Mutating a minibinder against a Pseudoxanthomonas GGDEF domain-containing protein

The surface covered by the binder was a largely helical face of a GGDEF domain-containing protein from Pseudoxanthomonas, with a leucine-rich patch bordered by polar and charged side chains. The 92-residue minibinder lay against it using its first two helices.

Target sequence, possibly one domain of the protein: MMLFETRAPDAPRPAGPHDGAALAPLHAPLDDALHLLQADPGHSLADPGLARLTQAGLDRLFVAARRQADRSHQGILLLLDLLPLAQRADPATASRLVAGMARQLRHHLEDQQRWQALADNAAYYRDNRQVAERIAARLLRSDQRLPHAALH

Starting binder: MKELFRKFRELMVKVAKKERKLIDKFAKKGSSGIEELAEILMEMQKEKVKFRELERGGDDDDVEEKLEEIVDEFKEIAEEADELFEELEEEE

Modelled complex:
């Protein structure tokens, strides 16, 4: 499974850098891979499809995820600059503005955390190819246990 | 190194929880502490940027020392966040 939505195969264009396409849940893959390598008995596998990516694919993923984390960073900076200014409005308006900006801050912080975790995972597999190859081989063996001609 | 990165990720989960708690408290109260909240979140962002720059590579000796510094800075900022949260609780 690709960790990025593949918007380009038909062509046309990624819209701008703000297309913001949602990705599969991102918080688990590196933690699961590290957990597996440490032989933790309670380990549960998330989708470790990152291990199947080429080094070039992992580098592209790292760059893209980092750019998204940086985008969230910029949104956070803007909102932080605006929070004290919103407080200068009349009390009812200030309360509504602060509440709305707080919701956006929480959203951006959560997105930043998810994108940063994906960037961390991609960099880890890129820089630790022996680990990624071991995990990819394990995934291949797991896939081979489902007989091709078996009842489905 | 694996242990240090794991500890860092655990710290980041705790930091995210504190960020959410502070934001939720201010959203409900419209507190006069909003400038302190913004400063704390800005300092958190500065350390996150340092971490992202560290991820771009470098000598292993440099990386471990710099990562430890980032962890220590996050812990100091988290203490400031706890103090602010306690002040807001006492004002109820």

All structures and outcomes here were computed, so each verdict came from a modelled interface rather than an experiment. Every candidate was made from, and compared with, the best design so far, called the incumbent. Mutations always refer to the binder.

1. R52N changed a helix 2 arginine that lay against target A69 and Q116 and formed a salt bridge with D70. Should it be adopted, the prediction ran, the target would be held far more weakly. The asparagine touched target R66 and hydrogen-bonded to D70 and H73, while binder S31 lost its backbone hydrogen bond to target Q87. Giving up the D70 charge pair may have been costly in this setting, despite new salt bridges elsewhere.

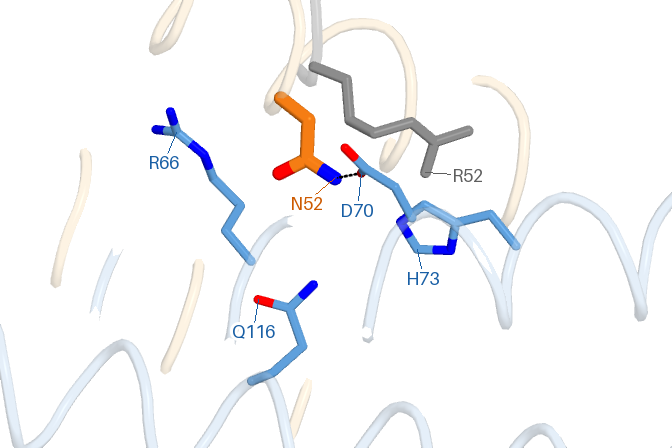
R52N near target R66, D70, H73 and Q116, with the old binder overlaid on the new pose (old side chain gray, new orange, target residues blue). The close-ups each come from a single predicted structure, whose polar contacts are dashed; a bond that most other predictions lack is treated as absent in the text.

2. M12T/E19L/E35Q/L41Q came next. Binder M12 grazed target Q113, E19 rested on L109, L41 rested on L80, and E35 had no lasting contact. Under these mutations, predicted binding was much worse, and no reliable pose emerged. A polar glutamine facing the leucine patch was one plausible cause, though any of the four could have contributed.

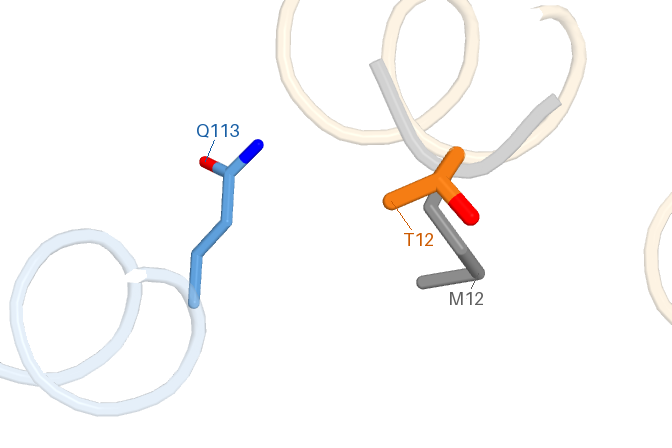
M12T beside target Q113, overlaid on the incumbent's pose.

3. S31P/I34V/A38I/E64K altered binder S31, whose backbone bonded to target Q87; I34, which leaned on L83 and Q87; A38, which brushed L80; and E64 in helix 3, which had no stable partner. With these in place, the model had the binder falling far short of the incumbent. Its placement was uncertain, so no contacts could explain the loss, although the shorter valine may have covered L83 less well.

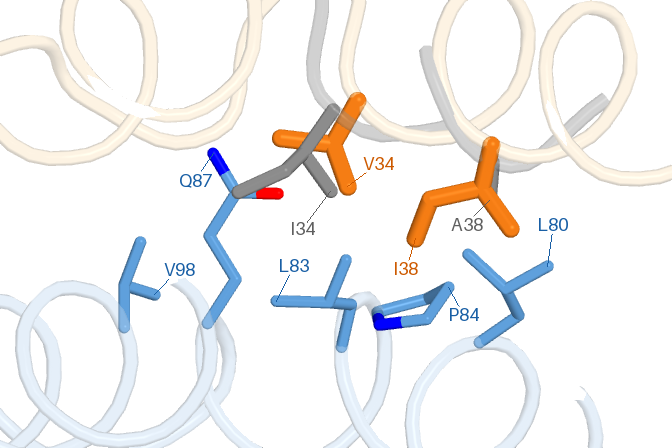
I34V and A38I near target L80, L83, P84, Q87 and V98, overlaid on the incumbent's pose.

4. R9H/D24V/I34L/E55R involved binder R9, with no persistent contact; D24, salt-bridged to target R106; I34, against L83 and Q87; and E55, which touched F62, hydrogen-bonded to Q116 and sat near the like-charged D120. The set was expected to lower affinity sharply, and it gave no trustworthy pose. Valine could not keep the R106 salt bridge, which was a possible but unisolated cause.

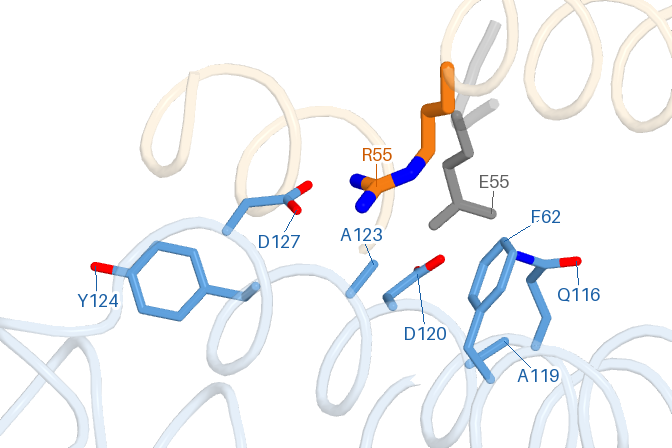
E55R among target F62, Q116, A119, D120, A123, Y124 and D127, overlaid on the incumbent's pose.

5. M12R replaced the helix 1 methionine that only skimmed target Q113. If it were adopted, the target was predicted to be held more tightly, and this candidate became the incumbent. The arginine lay along target Q116 and formed a salt bridge with D120. The pose shifted, pairing binder R9 with target D120 and binder R20 with target E110, while helix 2 gave up contacts with Q116. A long, positive side chain probably helped by reaching an acid that methionine could not pair with.

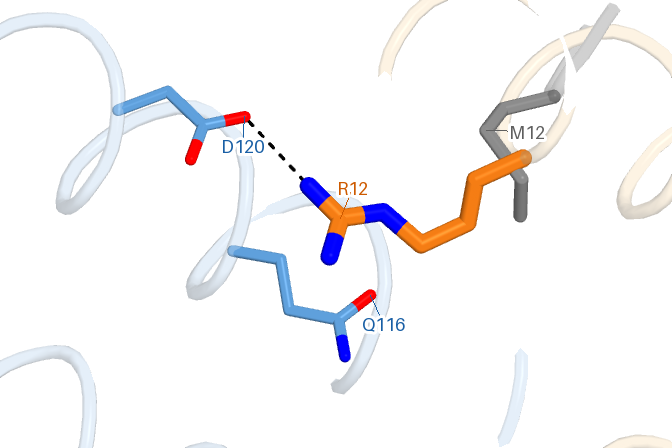
M12R with target Q116 and D120.

6. R9K/I23L/R52K/E55Q made four conservative swaps. Binder R9 paired with target D120, I23 sat on A102, L105 and R106, R52 paired with D70 beside R66, and E55 lay near D120. Under the swaps, modelled binding was far worse. The binder moved, none of the new residues held a consistent contact, and its R20 parted from target E110. Similar chemistry apparently did not guarantee the same fit, but no single swap could be blamed.

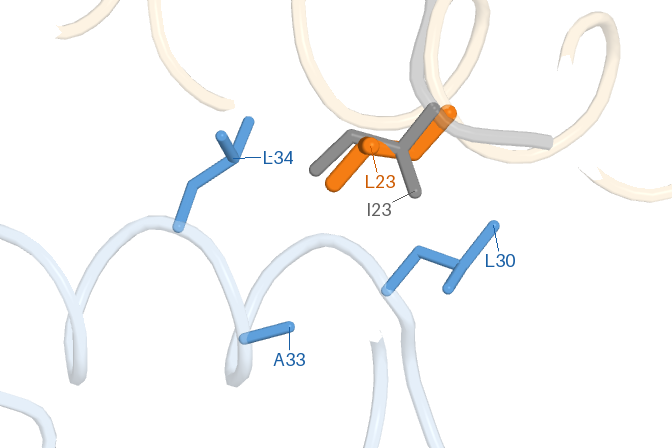
I23L with target L30, A33 and L34, the old binder overlaid on the new pose.

7. E19D shortened the glutamate resting on target L109 by one methylene. With it in place, the binder was predicted to underperform the incumbent by a wide margin, and it had no dependable pose. Because the charge was unchanged, the likely loss was the carbon stretch that covered the leucine, or glutamate's greater tendency to form a helix.

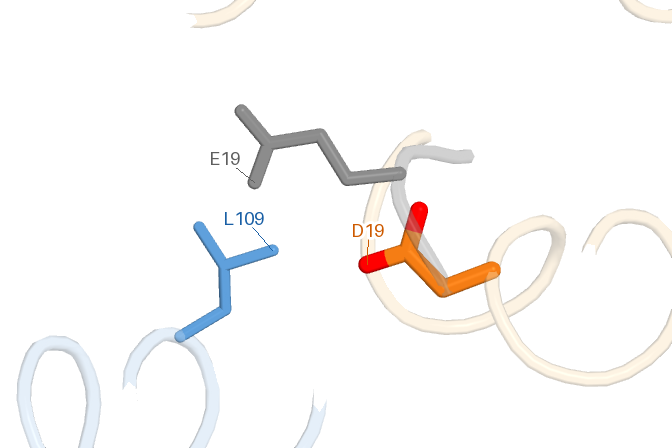
E19D beside target L109, overlaid on the incumbent's pose.

8. A38K lengthened the helix 2 alanine that lightly touched target L80. It was expected to leave affinity about intact, so the incumbent stayed. The lysine stretched over target L80 and P84 to a salt bridge with D81. There was evidently room, but the cost of ordering and desolvating a lysine may have cancelled the gain.

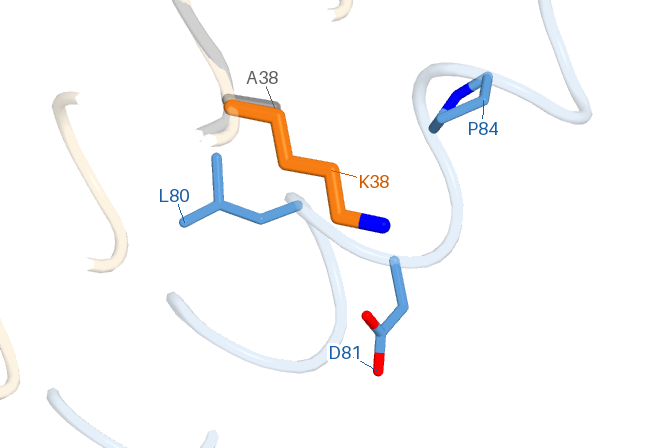
A38K with target L80, D81 and P84.

9. L37M/A38I/R52N/R56D changed binder L37, which had no regular contact; A38, at the edge of target L80; and R52 and R56, both pressed against the like-charged target R66, with R52 also paired to D70. Should these be adopted, the model indicated, the target would be held more tightly, and all four joined M12R in the new incumbent. M37 grazed target L83, I38 covered L80, L83 and P84, and N52 touched R66 and hydrogen-bonded to Q116. Binder D56 and E55 both formed salt bridges with target R66. Turning repulsion into attraction and filling out the hydrophobic patch probably helped, though the credit could not be divided. R52N had fared badly alone and A38I had belonged to a losing set, so context seemed to matter.

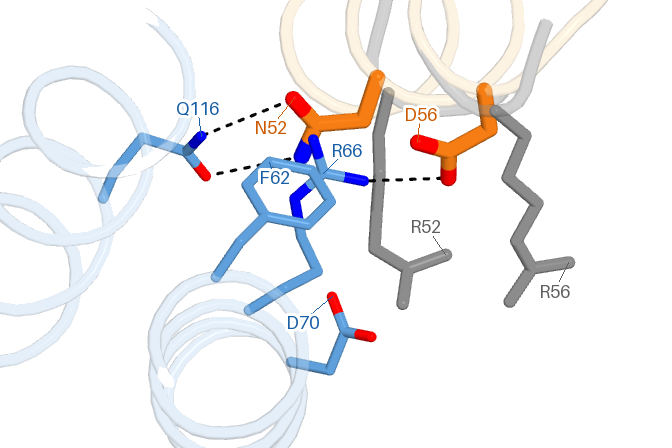
R52N and R56D with target F62, R66, D70 and Q116.

10. S31P changed a loop serine that by then had no lasting target contact. Under it, predicted binding was essentially unaffected, and it was not kept. The proline rested on target Q87, suggesting that the loop accepted a rigid residue but gained little from this peripheral contact.

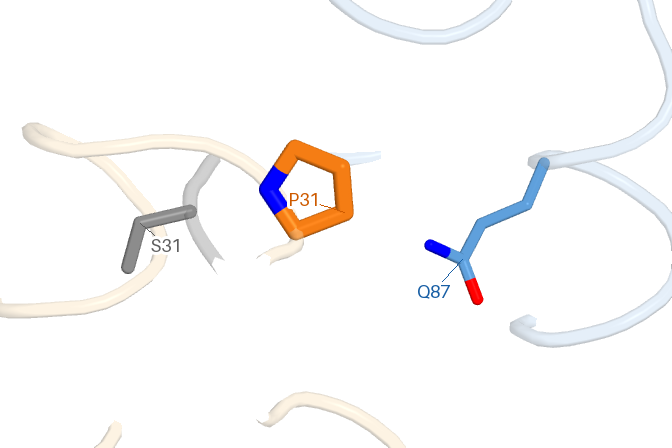
S31P beside target Q87.

11. R12F/A27M/E35D/Q45E altered binder R12, engaged with target Q116 and D120; A27 and E35, which skimmed A102 and Q87 respectively; and Q45, which hydrogen-bonded to H73 and Q112 and touched I76. With these in place, the binder appeared in the model to trail the incumbent badly. F12 only brushed target Q116, D35 lost contact, and binder N52 lost its bond to Q116. M27 reached target A102 and R103, while E45 kept the hydrogen bonds and added contact with L77. Losing the salt bridge from position 12 to D120 was a likely cause, and partly burying a charge at 45 was another.

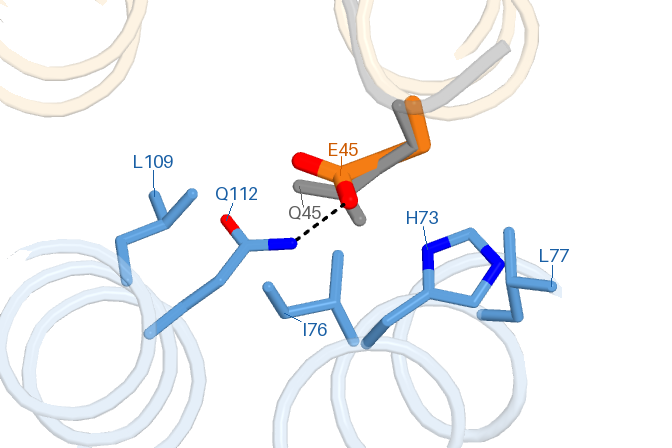
Q45E with target H73, I76, L77, L109 and Q112.

12. V49A trimmed the valine lying on target H73. It was expected to leave affinity much as it was, and the incumbent stood. Alanine hardly reached the histidine, while binder E55 gained contact with target F62. The valine's packing probably contributed little.

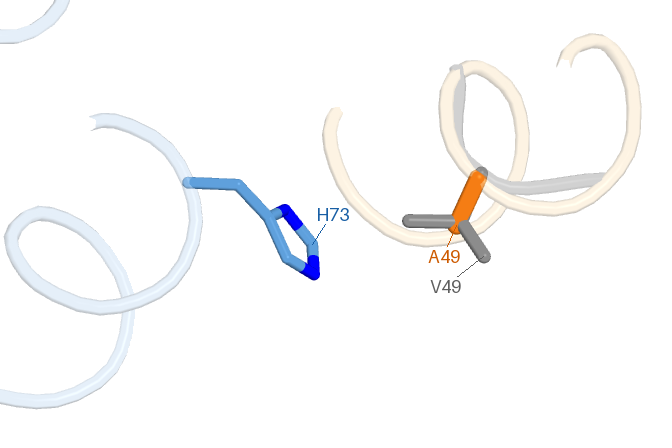
V49A beside target H73.

13. A16G removed the methyl group that met target Q113. Were it adopted, the target was predicted to be held much more weakly. No convincing pose was found. Glycine may have both left a gap and loosened helix 1 in the middle of its binding face.

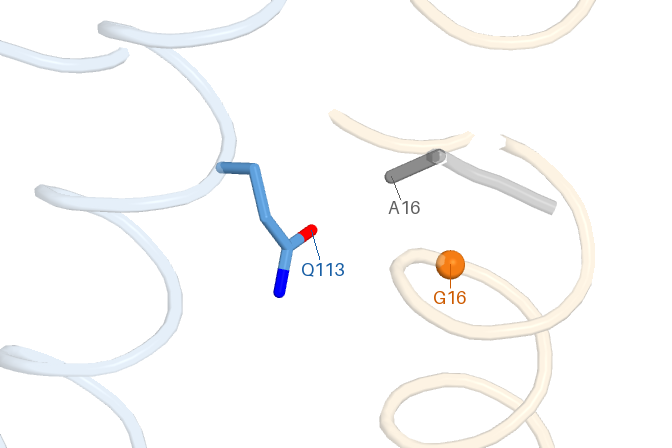
A16G beside target Q113, overlaid on the incumbent's pose.

14. L41I/Q45H/N52K/E55R ran along helix 2, where L41 sat on target L80 and L105, Q45 bonded to H73 and Q112, N52 met R66 and Q116, and E55 paired with R66. Under these mutations, computed binding was far worse, with no settled pose. Returning positive charge to the vicinity of target R66 was a reasonable suspect, as was reshaping the central contacts at 41 and 45.

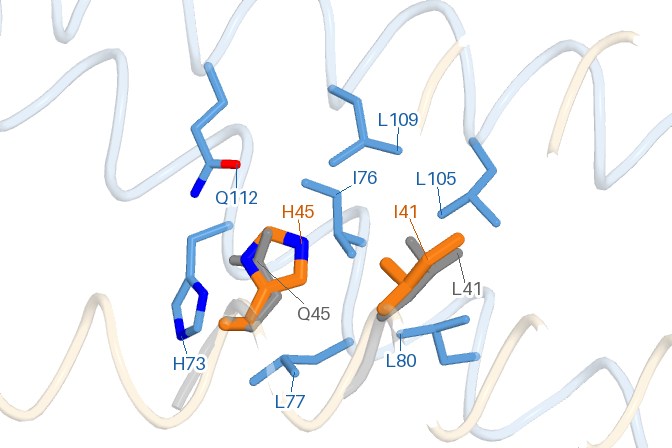
Q45H and L41I among target H73, I76, L77, L80, L105, L109 and Q112, overlaid on the incumbent's pose.

15. A16I enlarged the alanine facing target Q113. With it in place, the binder was predicted to roughly match the incumbent, which was retained. Isoleucine still touched Q113, but binder K48 lost its hydrogen bond to target Q112, and D24 and L41 lost packing against target R106 and L105 respectively. The position seemed to need a side chain without benefiting from extra bulk.

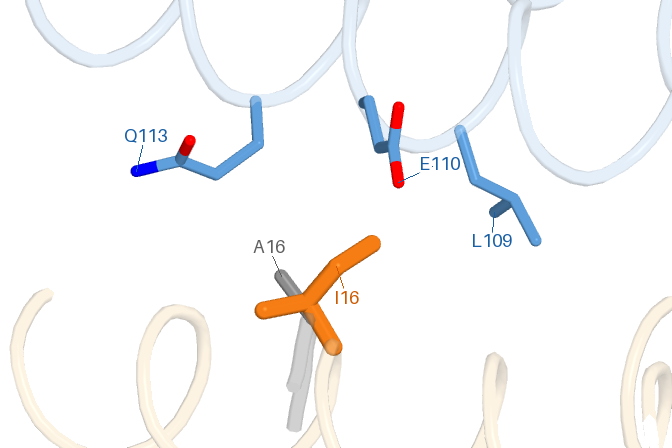
A16I near target L109, E110 and Q113.

The best design overall was candidate 9, carrying M12R/L37M/A38I/R52N/R56D. It had a confidently modelled interface and was predicted to bind far better than the start.

Final binder: MKELFRKFRELRVKVAKKERKLIDKFAKKGSSGIEEMIEILMEMQKEKVKFNELEDGGDDDDVEEKLEEIVDEFKEIAEEADELFEELEEEE

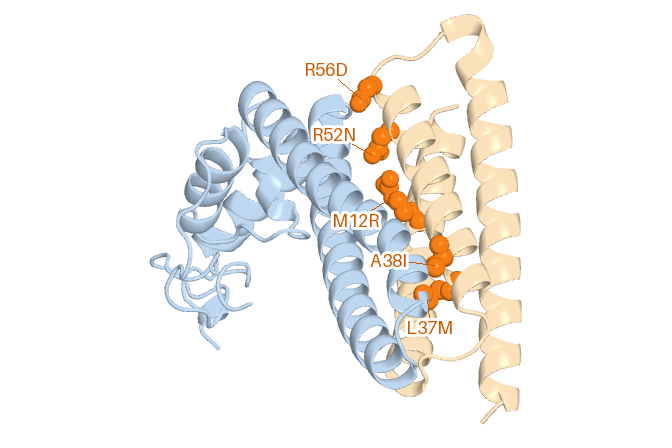
The final complex, with the target pale blue, the binder pale orange and side chains that differ from the start as orange spheres.

The predictions favored a hydrophobic center, with binder I23, I34, I38, L41 and M42 covering target L77, L80, L83, P84, A102 and L105. Binder Q45 and K48 supplied hydrogen bonds to target Q112, and Q45 also to H73. Around the rim, the models preferred complementary charges: arginines at binder 9 and 12 for target D120, an acid at 24 for R106, and acids at 55 and 56 for R66, accompanied by a neutral N52. Support for many of these came only from contacts and grouped mutations.

Single mutations argued more directly for arginine at binder 12, full-length glutamate at 19 and alanine or something larger at 16, while 31, 38 and 49 tolerated substitution. The predictions weighed against glycine at 16, aspartate at 19 and R52N alone in the starting design, and less certainly against positive charge crowded around target R66.